The target was the DNA replication and repair protein RecF from Pseudoalteromonas atlantica.

Target sequence: MKLDSVQIRNLRNLQHVTFKPSHGVNFILGINGSGKSSILEAIHYLGFGRSFRTSKHKNVIQNEQESFTVFCECLEDSTTQRLGLSRSINDTVSVSINGIKGNKVSDLVSLLPVQIFTPQSSDILLGAPKLRRKYIDWCLFHVEHSFLTCSNAYSRLLKHNNALCRKQQVGYANPQRVYWTDLLAQYGSELTEFRNAMMTRLIPLITSNLAQFLPEFCVEISYYRGWEKGLELNEALTKSADRDYKNGYISVGPHKADVRFKISGKPAQEVLSRGQLRMLVAALQLATTQCLMSYTQKTCIFLLDDVGAELDAAKREVFIDRLLESNTQLFVTAIEEHQLEFIDKYQNKKMFHVEHGQVREES

Starting nanobody (VHH), numbered sequentially along the chain: EVQLVESGGGLVQPGRSLTLSCAASGFNFDTYDYSWYRQAPGKQRELVALIIGDETVSDDSVKGRFTISRDNAKNSIYLQMNSLRPEDTALYYCAAQTIDWFGMEESMDYWGQGTQVTVSS

The two are predicted to dock like this:
Amino acid sequence: MKLDSVQIRNLRNLQHVTFKPSHGVNFILGINGSGKSSILEAIHYLGFGRSFRTSKHKNVIQNEQESFTVFCECLEDSTTQRLGLSRSINDTVSVSINGIKGNKVSDLVSLLPVQIFTPQSSDILLGAPKLRRKYIDWCLFHVEHSFLTCSNAYSRLLKHNNALCRKQQVGYANPQRVYWTDLLAQYGSELTEFRNAMMTRLIPLITSNLAQFLPEFCVEISYYRGWEKGLELNEALTKSADRDYKNGYISVGPHKADVRFKISGKPAQEVLSRGQLRMLVAALQLATTQCLMSYTQKTCIFLLDDVGAELDAAKREVFIDRLLESNTQLFVTAIEEHQLEFIDKYQNKKMFHVEHGQVREES
Amino acid sequence: EVQLVESGGGLVQPGRSLTLSCAASGFNFDTYDYSWYRQAPGKQRELVALIIGDETVSDDSVKGRFTISRDNAKNSIYLQMNSLRPEDTALYYCAAQTIDWFGMEESMDYWGQGTQVTVSS
């Protein structure tokens, strides 16, 4: 689905903002503090159920307000969809789909595939393996209808199995320990099969994109499933059991998985400059956008925060062109108009100016 | 604020059945996963049953006798307890836990006040 209109209420400095984006590319100009990133945060909230800027929802709500609201109208097969999300200070979340309340957050998020590229996006490479697992899992969530149920089941069983390890650490053995561990292995094996299939799809796409963004490097991409080769997960859990009881947690399984990027045997983050790391992240996010389009025909909404600071001029244009080829609706923020000099070639575009939390469309 | 209110406890004879209810309010019902726990006097709280995806799982001590279910329209969770035994005597708790979106959310546990089940002649 592509956004036809967006309404934002009481989100940071955005008291009441309404605008009608292009289905192609939308350029959002403003100085730091004007509200341009808050517009992206609103759209991101529709696609993730949370902010990319803070884990604390109270920081997203405008001062002295009880809640914020983001509402949009989307076009799908000539039919207008109306989607809304509201979140209050007391952490009550309300989701509306076509005027009907009581919907799941997952129902909203599944309708609007959103990706974001920010100054912090290099954390995918520099940060903990959890961020690289989220990268894979975002694509799985939108491509595989059974993924969320499997992932949540594994997470719940992992929490329970960890609690059993902590009880046994202090002498309280549970006689059903094997039953719970076998159930963990069942869902963990299924989760791993989803991720292996997704990585098989993503690696060729990432490699092709890297030939364009980092042609001077040969980046080796591998997936570590979270336990040793040659074992089924139930065998690995049995082998680690004594260690897990001593430490109070499950030490093997898909919650320990990682995606590894190496150049000449070294981690890519030890070889690449910060600018080159951003190009690697751009190649990763283009690959998930391409995968989404190929398997689902869904439109991705792509948010580029501070495009002038994140990519060099030539790579910036190539990235936007490749995203538009994948039927993507783009929202691009910039401080200065000269950072966007290449935009005259795009026919399906709009320019917006943001000042003091107000948005106007350039005529 | 999440609130969970259990009901349906009471005194029952061995071999009889009882249905516990848990009404959830003050939050989006589908944002959480639900389970039943119990605590016998002088013992630690133990898991009784939980819902995993579309399937239910019961602890081996109650397997075949206790069944967890949910009704999304009523924002309620149930524990059907059949063939009750004196050792099932406990305070029964409903619990709600956050769903992990892309590994981003912190796990938060919410508990009801509990409902007493006493199985005695």
């Amino acid at each position: 689905m592509k956004l036809d209109s967006v309404q934002i209420r009481n989100l940071r400095n955005l008291q009441h903002v309404t605008f009608k984006p292009s289905h192609g590319v939308n350029f959002i100009l403003g100085i730091n503090g004007s509200g341009k990133s808050s517009i992206l945060e609103a759209i991101h909230y529709l696609g993730f159920g949370r902010s990319f800027r803070t884990s604390k929802h109270k920081n997203v709500i405008q001062n002295e307000q009880e809640s914020f609201t983001v509402f949009c109208e989307c076009l799908e097969d000539s039919t207008t969809q109306r989607l809304g999300l509201s979140r209050s200070i007391n952490d009550t979340v309300s989701v509306s789909i076509n005027g009907i309340k009581g919907n799941k957050v997952s129902d909203l998020v599944s309708l609007l595939p959103v990706q974001i590229f920010t100054p912090q996006s290099s954390d995918i490479l520099l940060g903990a393996p959890k961020l690289r697992r989220k990268y894979i899992d975002w694509c799985l969530f939108h491509v595989e209808h059974s993924f969320l149920t499997c992932s949540n089941a594994y997470s719940r069983l992992l929490k329970h199995n960890n609690a059993l390890c902590r009880k046994q650490q202090v002498g309280y053995a549970n006689p059903q320990r094997v039953y719970w561990t076998d159930l963990l292995a069942q869902y963990g094996s299924e989760l791993t099969e989803f991720r292996n299939a997704m990585m098989t799809r993503l690696i060729p796409l990432i490699t092709s994109n890297l030939a364009q963004f980092l042609p001077e490097f040969c980046v080796e991409i591998s997936y570590y499933r979270g336990w040793e080769k040659g074992l089924e997960l139930n065998e690995a859990l049995t082998k680690s059991a004594d260690r897990d009881y001593k430490n109070g947690y499950i030490s093997v399984g898909p919650h320990k998985a990682d995606v590894r990027f190496k150049i000449s045997g070294k981690p890519a983050q030890e070889v690449l400059s910060r600018g080159q790391l951003r190009m690697l992240v751009a190649a990763l996010q283009l690959a998930t956008t391409q995968c989404l389009m190929s398997y689902t025909q869904k439109t991705c909404i792509f948010l580029l925060d501070d495009v002038g600071a994140e990519l060099d001029a030539a790579k910036r244009e190539v990235f936007i062109d490749r995203l538009l080829e994948s039927n993507t609706q783009l929202f691009v923020t910039a401080i200065e108009e000269h950072q966007l000099e290449f935009i005259d070639k795009y026919q399906n575009k709009k320019m917006f100016h943001v000042e003091h939390g107000q948005v106007r469309e350039e005529s | 604020e999440v609130q969970l209110v259990e009901s349906g406890g009471g005194l029952v004879q061995p071999g009889r059945s009882l249905t516990l209810s848990c009404a959830a309010s003050g939050f989006n019902f589908d944002t959480y996963d639900y389970s039943w726990y119990r605590q016998a006097p002088g013992k630690q709280r133990e898991l009784v049953a939980l819902i995993i995806g579309d399937e239910t799982v019961s602890d081996d001590s109650v397997k075949g006798r206790f069944t967890i279910s949910r009704d999304n329209a009523k924002n309620s969770i149930y524990l059907q307890m059949n063939s009750l035994r004196p050792e099932d005597t406990a305070l029964y708790y409903c619990a709600a836990q956050t769903i992990d979106w892309f590994g981003m959310e912190e796990s938060m546990d919410y508990w009801g006040q509990g409902t007493q089940v006493t199985v005695s002649s």

All structures and binding effects here were predicted by computation, and experiments might show something different.

## Step 1: D30Q+Q97Y

In the starting binder, D30 in CDR1 rested against target K104. Q97 in CDR3 lay against target R156 and hydrogen-bonded to it through both side chain and backbone. The interaction made by the D30Q+Q97Y variant was predicted to keep about the strength of the starting design, which remained the parent sequence, the one on which the next replacements were made.

Q30 only grazed target G102, N103 and K104. Y97 kept the backbone bond and contacted target R156 and K159, but the side-chain bond was gone. The binder also shifted, and its F102 lost target W138 and F141, so gains and losses may have cancelled.

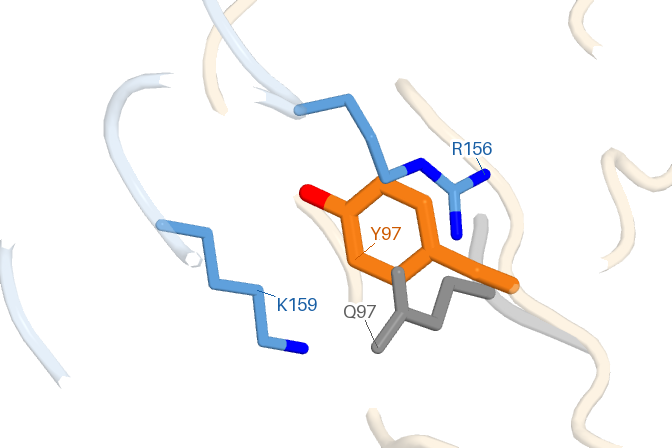
Q97Y beside target R156 and K159, with the old side chain in gray, the new one in orange and target residues in blue. Here and below, any dashes link polar atoms that lie close in one sampled model; only those that persist from model to model count as bonds in the text.

## Step 2: T31M+M104Q

Binder T31 in CDR1 just reached target V105, while M104 in CDR3 leaned on target R50 and K134. The computed reading of T31M+M104Q was probably no real difference in affinity, and neither replacement was kept.

M31 settled against V105, whereas Q104 made only faint contact with R50 and K134. The salt bridges from binder D33 to target R156 and from binder D109 to target K159 disappeared. Better hydrophobic contact in CDR1 may have been offset by these losses.

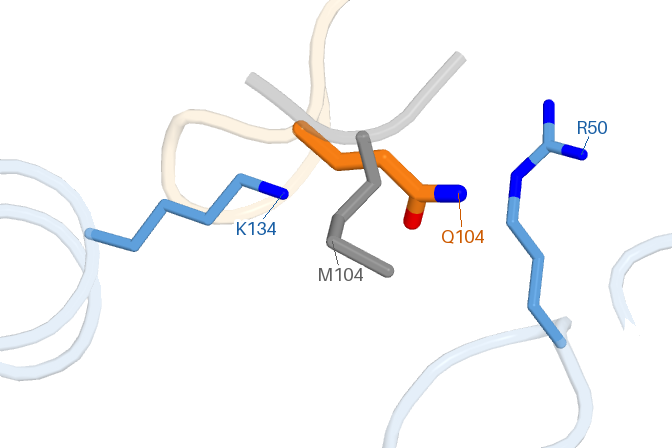
M104Q with target R50 and K134.

## Step 3: T31E+E55L

Both original residues made marginal contacts, binder T31 with target V105 and binder E55, in CDR2, with target Y187. Under T31E+E55L, the modelled interface became much stronger, and this variant became the parent sequence.

E31 lay against target K104 and V105 and hydrogen-bonded to the V105 backbone, while L55 packed against Y187. A carboxylate is a good acceptor for a backbone amide and is well placed near a lysine, and leucine offers an aromatic ring a nonpolar surface. Either could explain the gain, and their shares could not be separated.

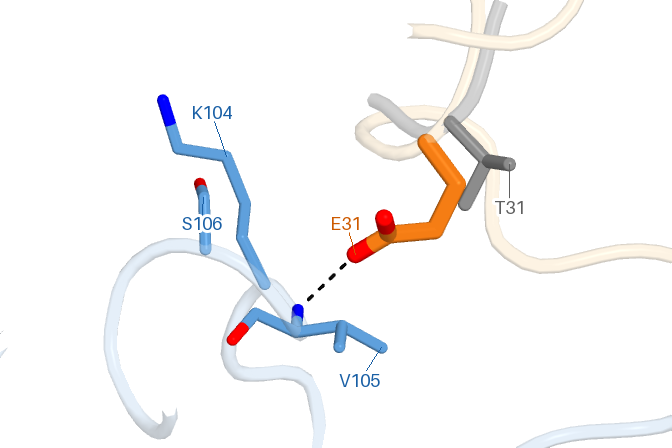
T31E with target K104, V105 and S106.

## Step 4: E31T+S35F

This pair returned binder E31, with its contacts to target K104 and V105, to threonine. It also put phenylalanine in place of S35, a CDR1 residue with no consistent target contact. When E31T+S35F was introduced, binding was predicted to weaken greatly, and the parent sequence was retained.

The variant could not be placed reliably on the target, so there were no new contacts to interpret. Losing the glutamate's hydrogen bond may have mattered, as may crowding by a large ring where a small serine had been.

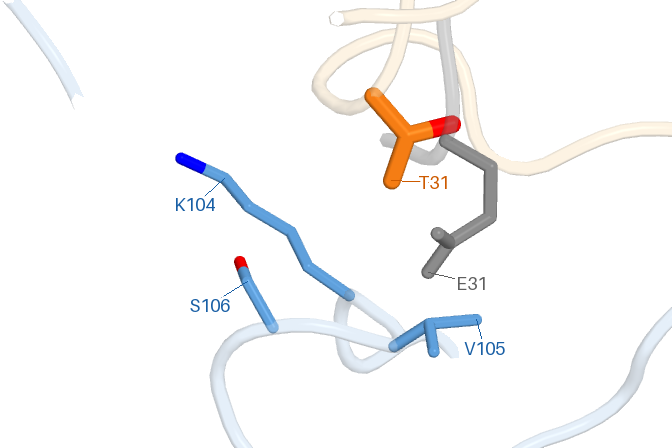
E31T with target K104, V105 and S106.

## Step 5: D30W

Binder D30 sat against K104 in a loop of the target. Bearing the D30W replacement, the binder was expected to bind more strongly, and the change was carried forward.

W30 spread across target G102, N103 and K104 and hydrogen-bonded to the N103 backbone, although binder E31 lost its contact with K104. As the only replacement, D30W could be credited with the gain. Broader coverage of the loop and the added bond were the likely reasons.

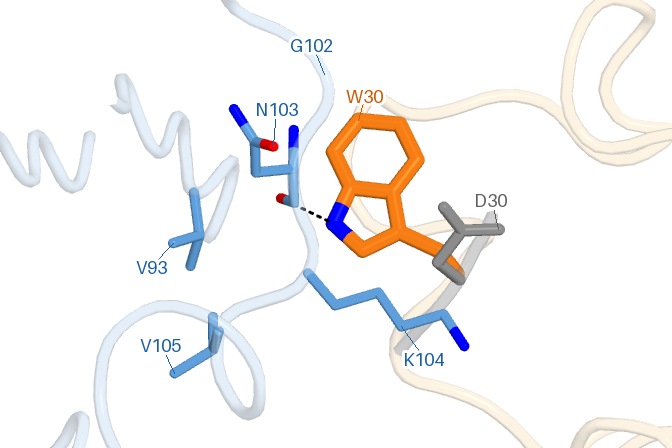
D30W with target V93 and the stretch from G102 to V105.

## Step 6: W30N+L50F

Binder W30 covered target G102 to K104 and bonded to the N103 backbone, while L50 in CDR2 only brushed target R156. The predicted call on W30N+L50F was enhanced binding, and both replacements entered the parent sequence.

N30 touched K104 and hydrogen-bonded to the G102 backbone. F50 packed against R156 and L157 on a target helix. Contacts around R156 rearranged: it gained a hydrogen bond from binder S35 and lost its bonds to binder D33 and T98. The phenyl ring plausibly fitted the arginine and leucine side chains better while asparagine preserved a hold on the loop, but neither replacement was tested alone.

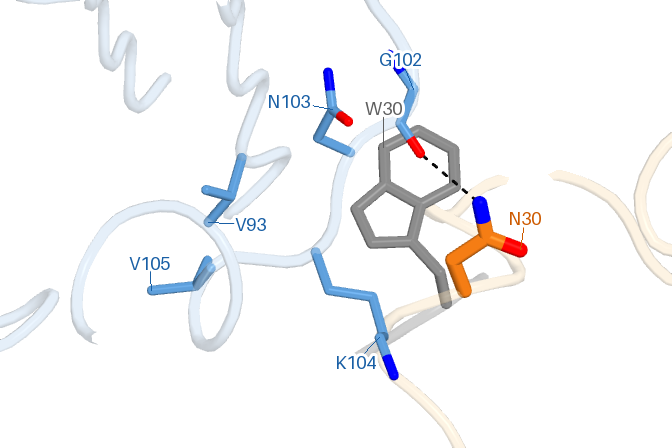
W30N with target V93 and the stretch from G102 to V105.

## Step 7: G103W

Binder G103 in CDR3 had only a glancing contact with target K134. The interaction made by the G103W variant roughly matched the parent sequence in predicted strength, so glycine stayed.

W103 reached target F48, W138 and F141, and its backbone hydrogen-bonded to target R50. Elsewhere, binder W101 lost target V105, and binder S35 lost its bond to target R156. The new ring shared an aromatic patch with its CDR3 neighbours, so it may have redistributed contacts without adding much overall.

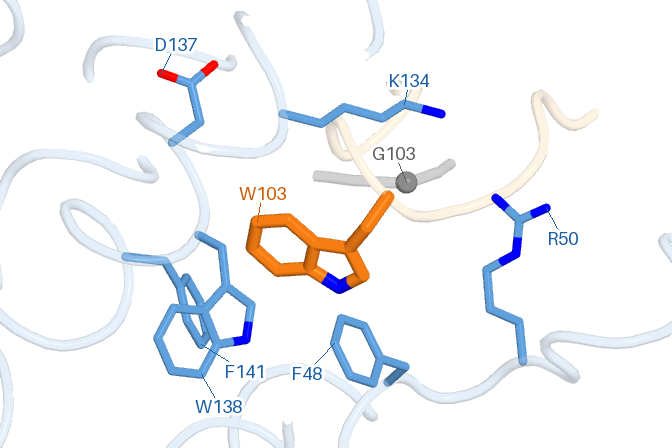
G103W with target F48, R50, K134, D137, W138 and F141.

## Step 8: D59W

Binder D59 in CDR2 lay against target Q176 and W180 and hydrogen-bonded to W180. The computed reading of D59W was a probable loss of affinity, and the replacement was dropped.

W59 contacted target Q176, Y179 and W180 but made no hydrogen bond to W180. The backbone bond from binder R45 to target K167 also went. A bulky, largely nonpolar side chain may have been a poor match for this partly polar site, even though it reached more of the target.

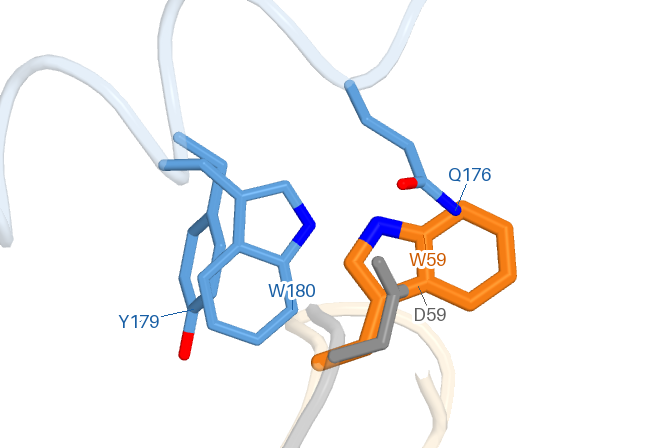
D59W with target Q176, Y179 and W180.

## Step 9: G103S

Binder G103, still only skimming target K134, was next replaced with serine. Under G103S, the interface was predicted to become stronger, and the variant became the parent sequence.

S103 also only skimmed K134, and some contacts elsewhere were lost, so the contacts did not explain the gain. One possibility is that serine restricted the flexible CDR3 loop without the bulk that tryptophan had brought to the same position.

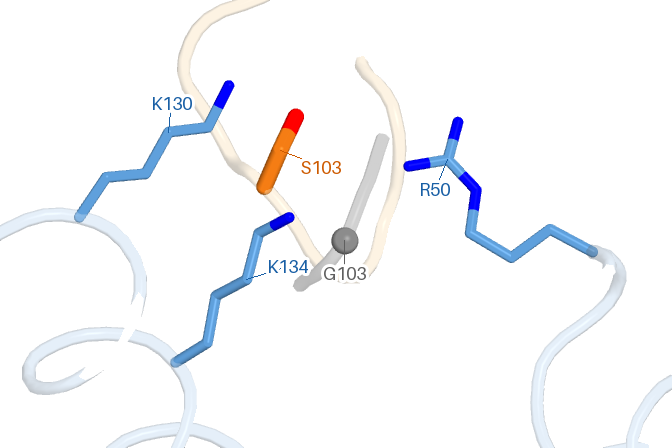
G103S with target R50, K130 and K134.

## Step 10: F102A

Binder F102 in CDR3 nestled against target F48 and W138. With F102A introduced, binding was expected to weaken, and phenylalanine was kept.

A102 still touched F48 but no longer reached W138, and binder I52 lost target R156. New contacts elsewhere, including binder D100 with target R50, apparently did not compensate. A methyl group probably left too much of the aromatic patch uncovered.

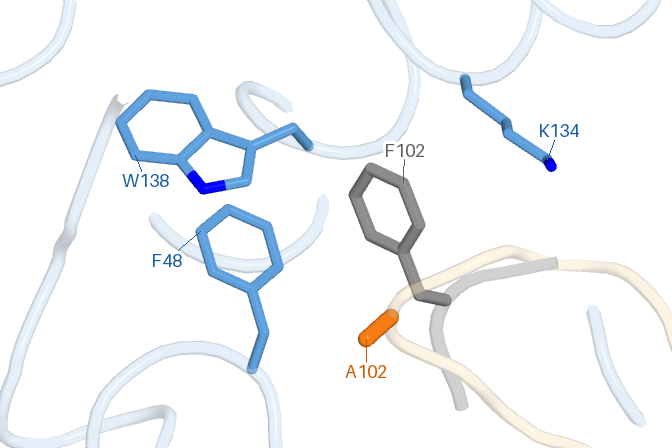
F102A with target F48, K134 and W138.

## Step 11: N30Y+M104S

In the parent sequence, binder N30 hydrogen-bonded to the backbone of target G102, and M104 now rested on target S151. Bearing N30Y+M104S, the binder was predicted to bind with essentially unchanged strength, and the pair was not adopted.

Y30 lay across target G102, N103 and K104 without the backbone bond, while S104 lightly touched target K130 and K134. Wider contact at position 30 may have balanced the lost bond and the lost methionine packing, or both replacements may have mattered little.

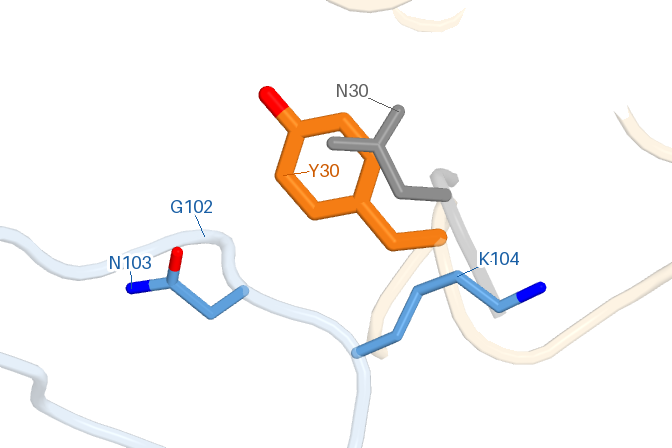
N30Y with target G102, N103 and K104.

## Step 12: D59Q

Binder D59 still contacted target Q176 and W180, with a hydrogen bond to the latter. For D59Q, the predicted call was no appreciable effect on binding, and aspartate remained.

Q59 touched the same residues but hydrogen-bonded to Q176, as did the backbone of binder D60. One polar arrangement seemed able to stand in for another, suggesting that the negative charge was dispensable.

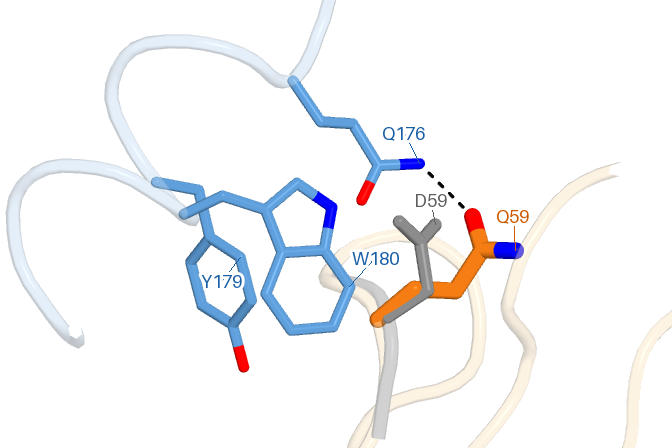
D59Q with target Q176, Y179 and W180.

## Step 13: D59K

This replacement reversed the charge of binder D59 where it met target Q176 and W180. The modelled interaction of the D59K variant kept about the strength of the parent sequence, which was left unchanged.

K59 packed only against W180, while binder D60 and S61 formed hydrogen bonds to Q176. These neighbours may have compensated for the lost contacts. Neither the sign of the charge nor the bond to W180 appeared essential.

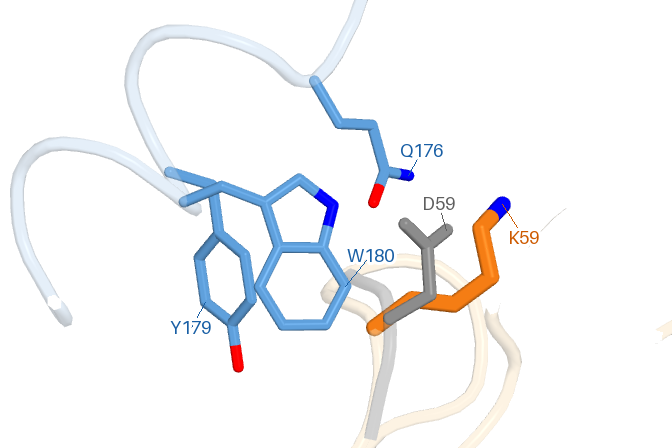
D59K with target Q176, Y179 and W180.

## Step 14: D59I

Here binder D59, with its contact to target Q176 and its bond to target W180, was exchanged for a branched hydrocarbon side chain. The computed reading of D59I was probably a large loss of affinity, and it was not carried forward.

I59 touched only W180. Binder Y37 and I52 lost their contacts with target R156, and binder R45 lost its backbone bond to target K167. Because lysine had also given up the W180 bond, that loss alone could not explain the result. Taken together, the variants suggested that position 59 needed a polar or charged end group, and isoleucine's branching near the backbone may have added strain.

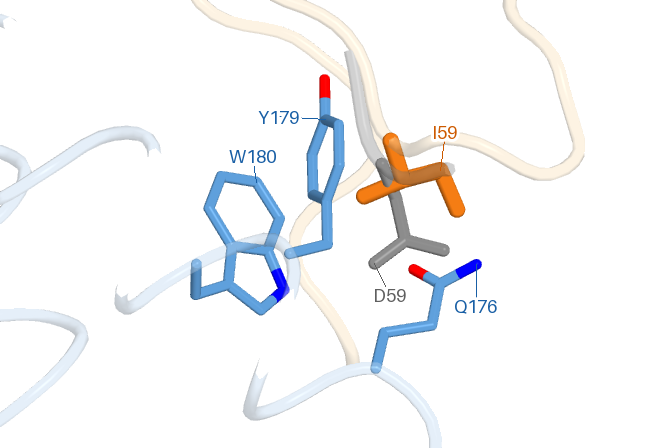
D59I with target Q176, Y179 and W180.

## The design and its target

The best design in the series was the parent sequence from step 9, carrying D30N+T31E+L50F+E55L+G103S relative to the start. It was predicted to bind far better than the starting nanobody, and its interface was modelled with confidence.

Final sequence: EVQLVESGGGLVQPGRSLTLSCAASGFNFNEYDYSWYRQAPGKQRELVAFIIGDLTVSDDSVKGRFTISRDNAKNSIYLQMNSLRPEDTALYYCAAQTIDWFSMEESMDYWGQGTQVTVSS

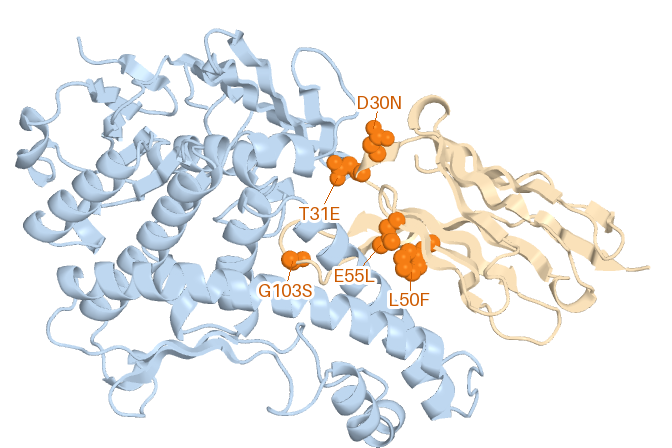
The whole final complex, with the target in pale blue, the binder in pale orange and the side chains that differ from the start as orange spheres.

In CDR1, the predictions favored side chains that hydrogen-bonded to the target backbone between G102 and V105: glutamate at binder position 31, and asparagine or tryptophan at 30. In CDR2 they favored hydrophobic residues against the target helices, with F50 on target R156 and L157, and L55 on target T149 and Y187. The support for N30, E31, F50 and L55 came only from paired replacements. Binder L47, I52 and V57 extended this surface, and binder D100 and D109 formed salt bridges with target R50 and K159, though none of these was varied.

In CDR3, the predictions favored an aromatic ring at 102, which joined W101 on the target patch of F48, W138 and F141, and a small serine at 103. Binder position 59, beside target Q176 and W180, did best with a polar side chain, whether acidic, neutral or basic. Extra bulk at 103 brought no predicted benefit, and the changes to avoid were isoleucine or tryptophan at 59, alanine at 102, and the pair E31T+S35F.